The binder covers a surface of the target, an SRPBCC domain-containing protein, where strands, loops and one face of a helix meet. Tryptophans and aliphatic side chains make up a nonpolar patch there, with acidic and basic residues around it. The binder is a helical minibinder of 74 residues. All structures and binding effects described here are computed, and however plausible they look, none has been measured.

Target sequence: MTPVVLTHHVPAPPAAVYAAWTSAELLATWWWPHLPDTTYQIDARIGGSYRIRSEAAGIGARGRFTELDEPHRIGMTWIWETGEELSPEDTVTVDFGEQDGGTLVTVTHVVVTPGADTSGLRQGWSDVLARLGLLR

Starting binder sequence: SAEELRARFLRNLPRMLRVAREQIEERLRRRGKHGFGDADEEDREYIEDTVRGFVSPFLGDYDYVKQRLEEELQ

The predicted pose of the binder on its target:
Amino acid sequence: MTPVVLTHHVPAPPAAVYAAWTSAELLATWWWPHLPDTTYQIDARIGGSYRIRSEAAGIGARGRFTELDEPHRIGMTWIWETGEELSPEDTVTVDFGEQDGGTLVTVTHVVVTPGADTSGLRQGWSDVLARLGLLR
Amino acid sequence: SAEELRARFLRNLPRMLRVAREQIEERLRRRGKHGFGDADEEDREYIEDTVRGFVSPFLGDYDYVKQRLEEELQ
Repeated sequence: MTPVVLTHHVPAPPAAVYAAWTSAELLATWWWPHLPDTTYQIDARIGGSYRIRSEAAGIGARGRFTELDEPHRIGMTWIWETGEELSPEDTVTVDFGEQDGGTLVTVTHVVVTPGADTSGLRQGWSDVLARLGLLR
Repeated sequence: SAEELRARFLRNLPRMLRVAREQIEERLRRRGKHGFGDADEEDREYIEDTVRGFVSPFLGDYDYVKQRLEEELQ
């Protein structure tokens, strides 16, 4: 299994950035805001489920929280939705480290499918994280 | 398998392209444009960003999606 690691700096304190990942209301401001039909279900507790879904585009992500170490770290399982089909279950960790008066966000996504092309994964995370940086 | 993940992406591709096309056409219409041939540099940047937002980050082929969308917008 090969991890995909991306970093992104946000000019906000770690607690604020962490909250943007655990609130459906805040997620809506930076996770696929260009898809206005997107719904967000977030139960931010260990073992709680989450689901982000756009029916128009037929894409989504779902899983459960495995770590919630506010404001430092979130761990979650990750199942990608494509149409009505579900991917194998991956693992995602998000770390929030204080850096230069803001937060360095590090996403580590462990892909369980052998030989999967990760170029789309990198691009998708890069797009999502770029929008986080624009919304303070 | 990796092949199965790509097959799932390709089965959903028409749905993603339709949404992307509709958004691009709406943007161009609001800017007084009559089609992709009227797009200026700002419109082309919007199209690039739209493609990035529709690439499935885990199953997508960005270059393929971009090519398909640009061909449909010609």

Edits always refer to the binder. Each variant is built on and compared with the baseline, the best design up to that point, beginning with the starting sequence.

The first variant combines F9S, N12Q and D49E, and computed binding goes down sharply. The variant cannot be placed reliably on the target. In the baseline, binder N12 hydrogen-bonds to the backbone of target A57 and G58, while F9 and D49 only graze the surface. A longer glutamine may overshoot those backbone groups, but the three edits cannot be separated.

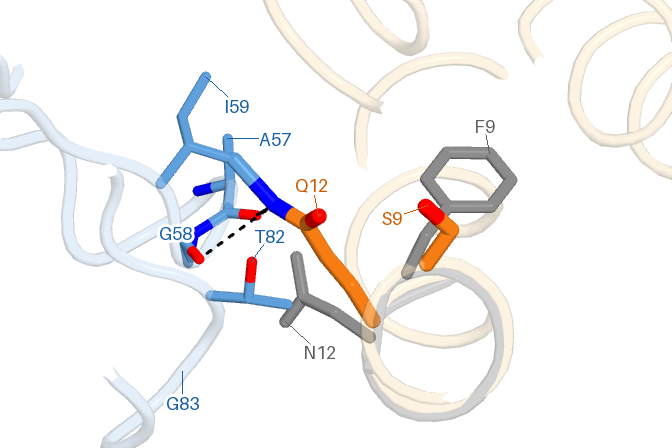
N12Q and F9S near target A57, G58 and T82, with old side chains in gray, new ones in orange and target residues in blue. Here and below, any dashes link polar atoms that lie close in one sampled model; the text follows the consensus of the predictions, so the two can differ.

G53R with G60S leaves predicted binding about the same. Binder R53 reaches target H34 and D127, which the glycine hardly met, but it also brings its positive charge near target R131, so gain and cost may cancel. Binder S60 stays at the fringe. Neither edit is kept.

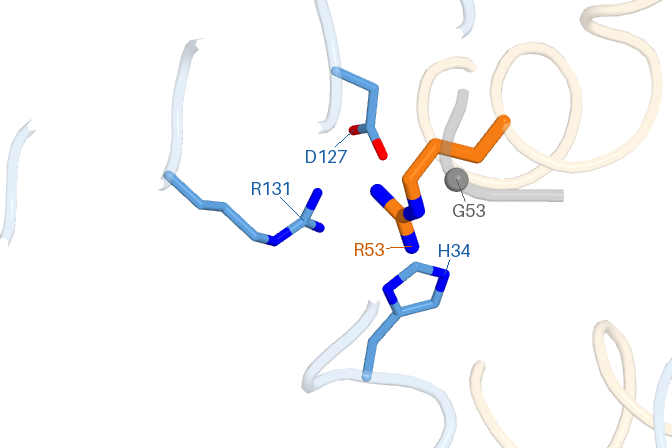
G53R with target H34, D127 and R131.

Q23V, G53M and L59F together are predicted to boost binding. Binder M53 lies against target W32, H34 and L35, a nonpolar contact glycine could not supply. Binder V23 trades a hydrogen bond to the backbone of target H34 for side-chain packing, and F59 rests on target W80 as the leucine did. The methionine is a plausible contributor, though the credit is shared. All three edits enter the baseline.

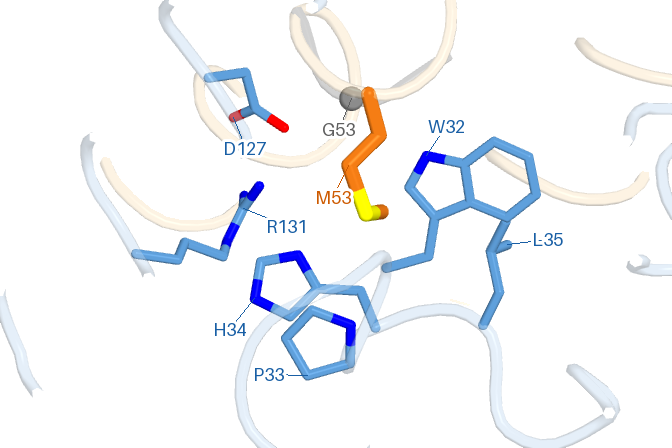
G53M with target W32, H34 and L35.

The pair F58K and F59S is expected to hurt badly, and no dependable complex emerges. The binder's two loop phenylalanines had contacted target L121 and W80. A charged lysine and a small hydroxyl are probably poor substitutes against such greasy partners.

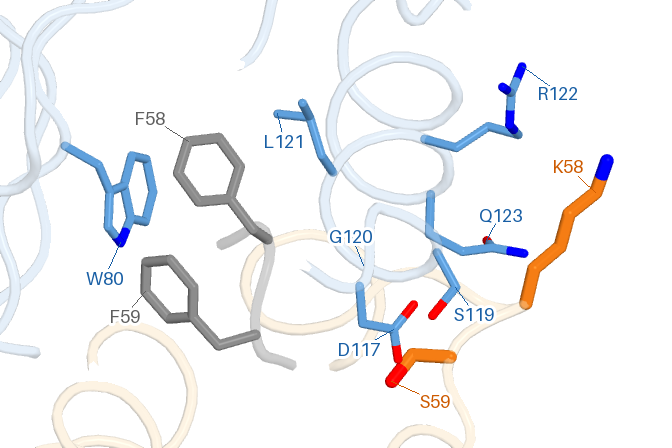
F58K and F59S near target W80 and L121, with the variant laid onto the earlier design's pose.

With S56M alone, computed binding goes up. The binder's serine only skimmed target G120, L121 and G124, whereas methionine reaches target W31, W80, G124 and W125. A flexible, nonpolar side chain suits a recess lined with tryptophans, and filling it likely explains the gain. M56 joins the baseline.

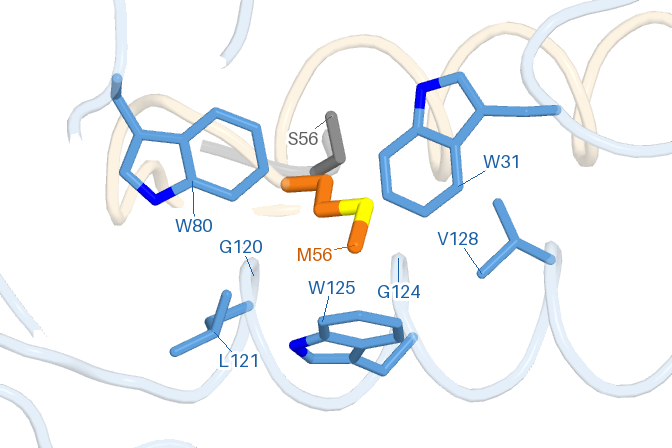
S56M among target W31, W80, G124 and W125.

R15H plus F54Y is predicted to diminish binding greatly, leaving the binder's position uncertain. Binder R15 had formed a salt bridge with target E55 and hydrogen bonds to the backbone of target E55 and A56. Histidine is shorter and mostly neutral. Tyrosine, meanwhile, adds a hydroxyl where binder F54 met the nonpolar target L35 and I59. Either change could be responsible.

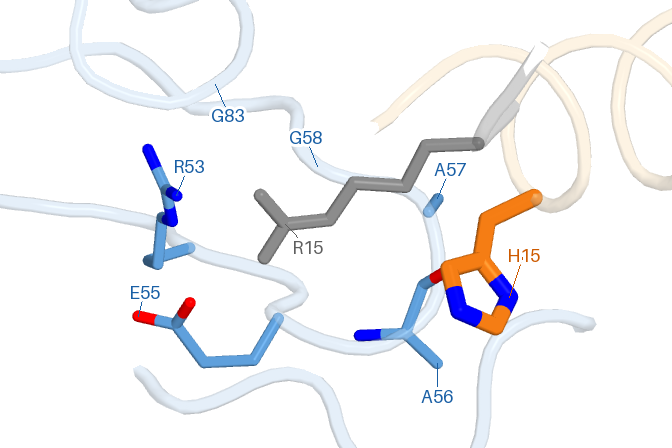
R15H near target E55, A56, A57 and G58.

Computed binding falls steeply with A2M, Y46R and M56E, and no trustworthy arrangement is found. Glutamate would put a charge among the target tryptophans that surround binder M56, which seems the likeliest cost. The variant also removes the ring of binder Y46 from target H34 and enlarges binder A2, which had been at the margin.

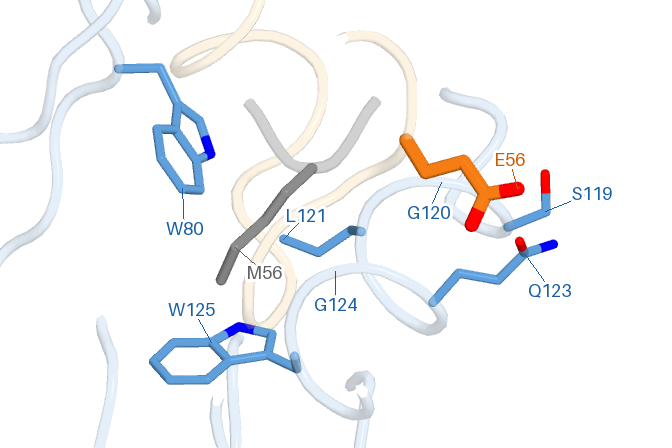
M56E near target W80, G124 and W125, with the variant laid onto the earlier design's pose.

A2L with V19I is expected to hurt considerably. Binder L2 gains contact with target T113, G115 and A116, while I19 keeps target A57 but loses A56. Binder N12 also loses its hydrogen bonds to the backbone of target A57 and G58. The extra bulk at one or both positions may nudge the first helix out of place.

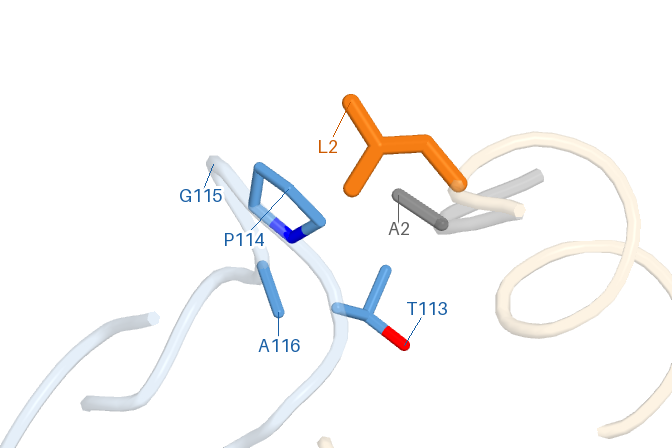
A2L beside the target loop from T113 to A116.

P57D on its own is predicted to diminish binding. Like the proline, the binder's aspartate lies against target W80, and it adds hydrogen bonds to target W80 and T82. Elsewhere, the salt bridge from binder R52 to target D127 and the hydrogen bond from binder T50 to target H34 disappear. Those losses, or the cost of partly burying a charge, may outweigh the new bonds.

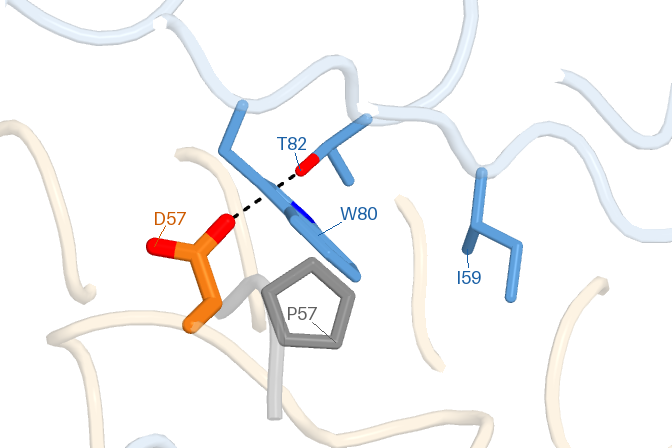
P57D with target I59, W80 and T82.

For R15T with G60Y, computed binding drops a long way and the complex is poorly defined. Threonine cannot reproduce the salt bridge from binder R15 to target E55. Tyrosine also puts a large ring in the binder's loop, where glycine had just brushed target S119 and G120, so the arginine's loss is not the only suspect.

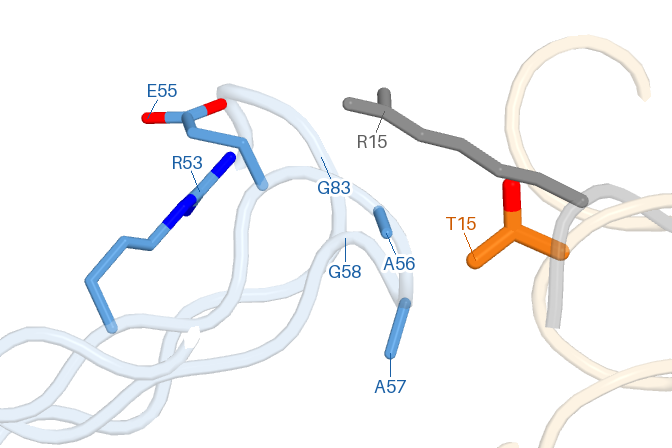
R15T near target R53, E55 and A56.

M53G and M56S restore two starting residues and are expected to hurt. Binder G53 gives up the methionine's packing against target W32, H34 and L35, and S56 touches target Q123 instead of the tryptophans. This agrees with the earlier gain from S56M, although it does not isolate the contribution of position 53.

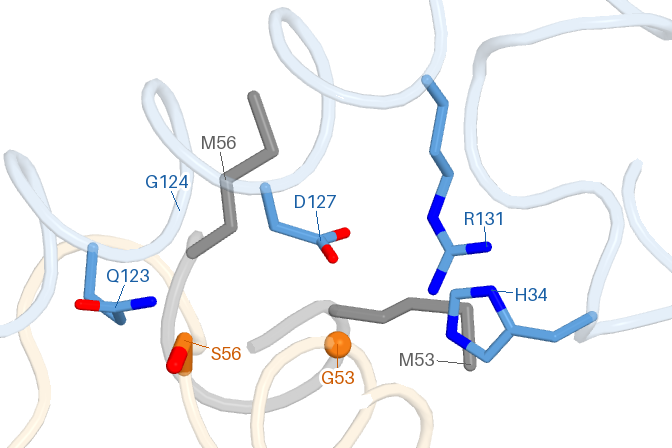
M56S and M53G near target H34, Q123 and G124, with the old binder laid onto the new pose.

R15A with M53S is predicted to diminish binding severely, and the binder finds no convincing placement. Alanine removes the charged group that engaged target E55, and serine is probably too short and polar to cover target W32 and L35. Two separate parts of the interface are stripped at once.

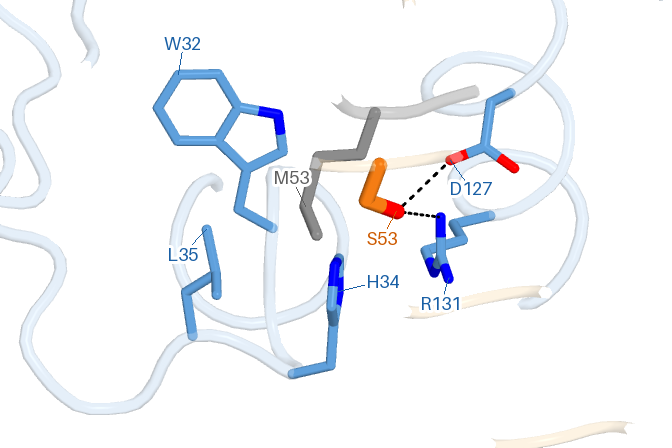
M53S near target W32, H34 and L35.

When R15A and M53S are joined by F59L, computed binding again lands far below the baseline. Binder F59 had contacted target W80, V111 and D117. Since the other two edits already leave the complex unresolved, as it is here, little can be learned about the leucine.

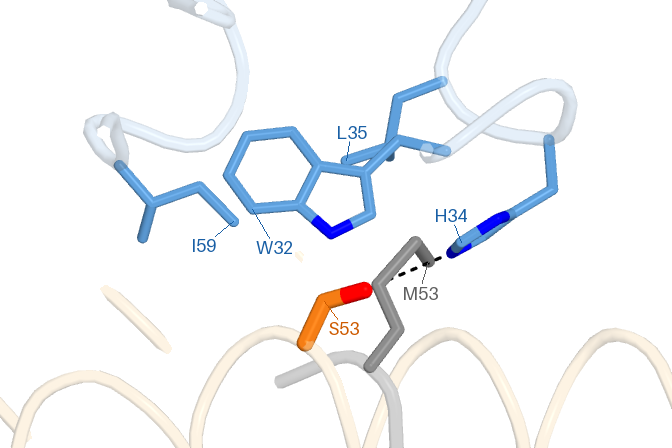
M53S with target W32, H34, L35 and I59.

The single edit M53W is expected to hurt. The binder's tryptophan keeps target W32 and H34 and reaches P33 and R131, but loses target L35. The hydrogen bond from binder T50 to target H34 goes as well. The broad, rigid ring seems to fit this spot less well than a methionine that can bend into it.

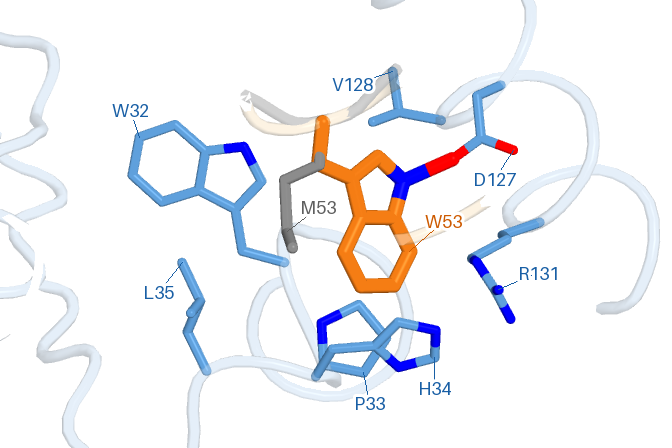
M53W with target W32, P33, H34, L35 and R131.

Computed binding goes up with V19A and Y46F. Binder A19 still touches target A56 and A57, and F46 meets target H34 as the tyrosine did. Binder R15 gains a salt bridge with target E84, while a few contacts elsewhere are lost. A smaller residue at 19 may let the helix settle closer, but the contacts give no clear explanation. Both edits are carried forward.

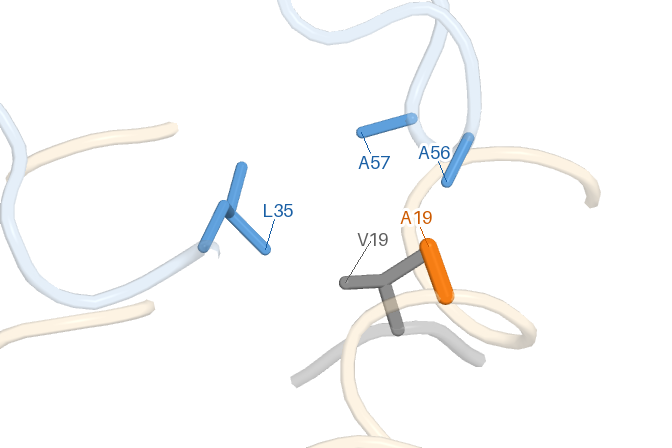
V19A beside target L35, A56 and A57.

P57N with G60M is predicted to diminish binding. Binder N57 adds target W32 and I59 to the proline's contact with W80, and M60 remains barely involved. Binder M16 loses target I59, and binder R52 loses target Q123. These changes do not show which edit is costly.

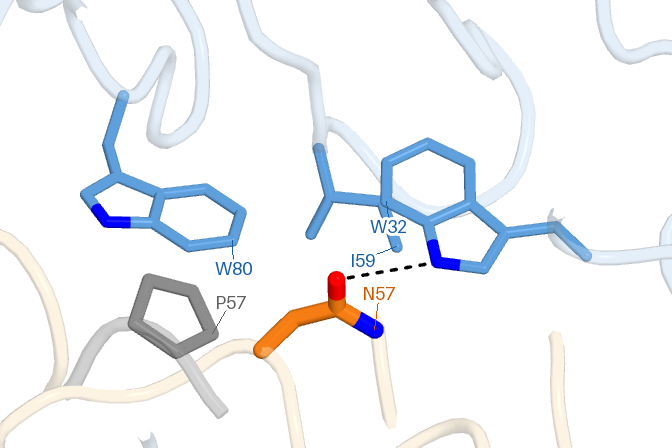
P57N with target W32, I59 and W80.

N12H and P57D together are expected to hurt a great deal. Binder H12 hydrogen-bonds to target E85 and the backbone of T82, abandoning the asparagine's bonds to the backbone of target A57 and G58. Binder D57 stays against target W80, and binder R15 loses its bridge to target E84. The aspartate was already unfavorable alone, and moving position 12 off its backbone partners may add to the damage.

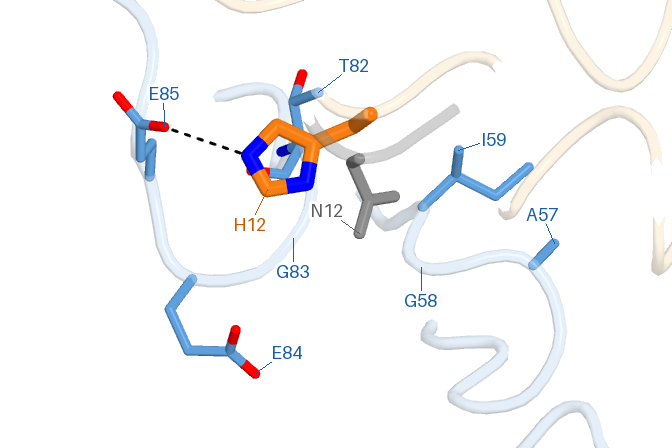
N12H among target A57, G58, T82 and E85.

T50I with P57N is predicted to boost binding. Binder I50 sits against target H34, which the threonine scarcely reached in this baseline, and N57 keeps the contact with target W80. The added nonpolar contact is a reasonable explanation. Asparagine at 57 has now appeared in both a loss and a gain, so its own effect is unsettled. Both edits go into the baseline.

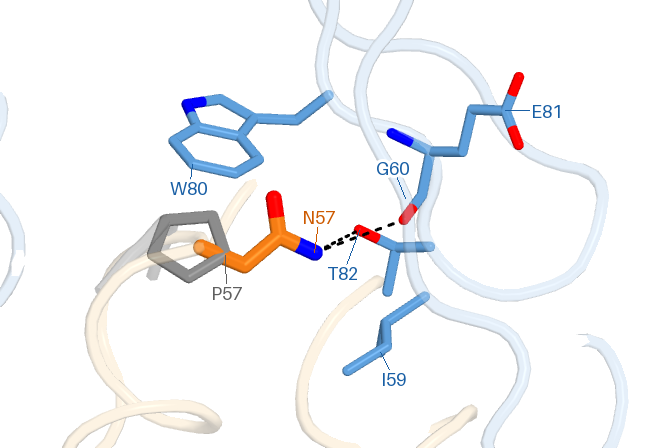
P57N near target I59, W80 and T82.

With A2M and R8Y, computed binding goes down heavily and no reliable binding mode remains. Binder R8 had made a salt bridge with target E85 and a hydrogen bond to the backbone of target L86, and tyrosine lacks the charge for that bridge. However, every variant that enlarges binder A2 has fared badly, always alongside other edits, so the methionine may share the blame.

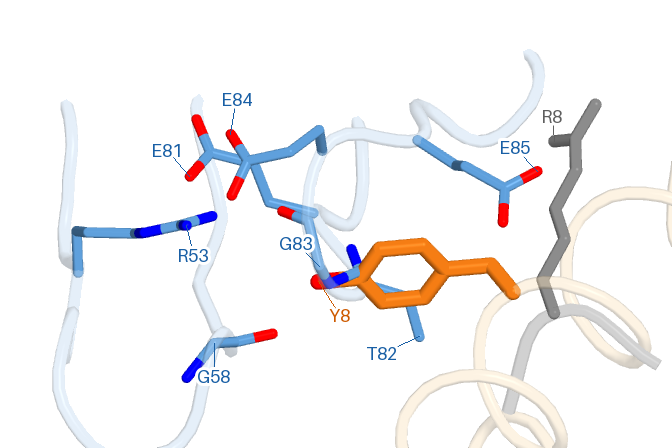
R8Y near target T82, E84 and E85, with the variant laid onto the earlier design's pose.

The best design overall is the baseline reached with T50I and P57N. It carries V19A, Q23V, Y46F, T50I, G53M, S56M, P57N and L59F. Its modelled interface is confident, and its predicted binding is far better than that of the starting design.

Final binder sequence: SAEELRARFLRNLPRMLRAAREVIEERLRRRGKHGFGDADEEDREFIEDIVRMFVMNFFGDYDYVKQRLEEELQ

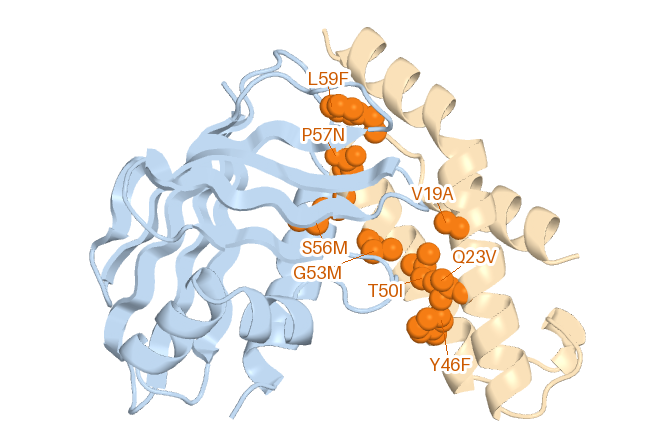
The whole final complex, with the target in pale blue, the binder in pale orange and side chains that differ from the start as orange spheres.

Against this target, the predictions favor flexible nonpolar side chains from the binder's second helix. The clearest case is methionine at 56, which fills the recess formed by target W31, W32, W80, L121, G124 and W125. Methionine at 53 covers target W32 and L35 and is preferred to tryptophan. Around them, binder F46 and I50 meet target H34, F54 meets target I59, and F58 lies against target W80, V111 and L121, although these residues were never edited alone. At the edge, binder D49 and R52 pair with target R131 and D127.

Along the first helix, the predictions favor keeping the polar contacts: binder R8 with target E85, R15 with target E55 and E84, and N12 with the backbone of target A57 and G58. Small residues at binder positions 2 and 19 look safest. This evidence also comes from combined edits.

The changes to avoid, as far as the predictions show, are aspartate at binder position 57, charged or small polar residues at 56, 58 and 59, a bulky ring at 53, and replacement of R8, N12 or R15. New hydrogen bonds or contacts do not guarantee better computed binding, especially when existing ones are lost in exchange.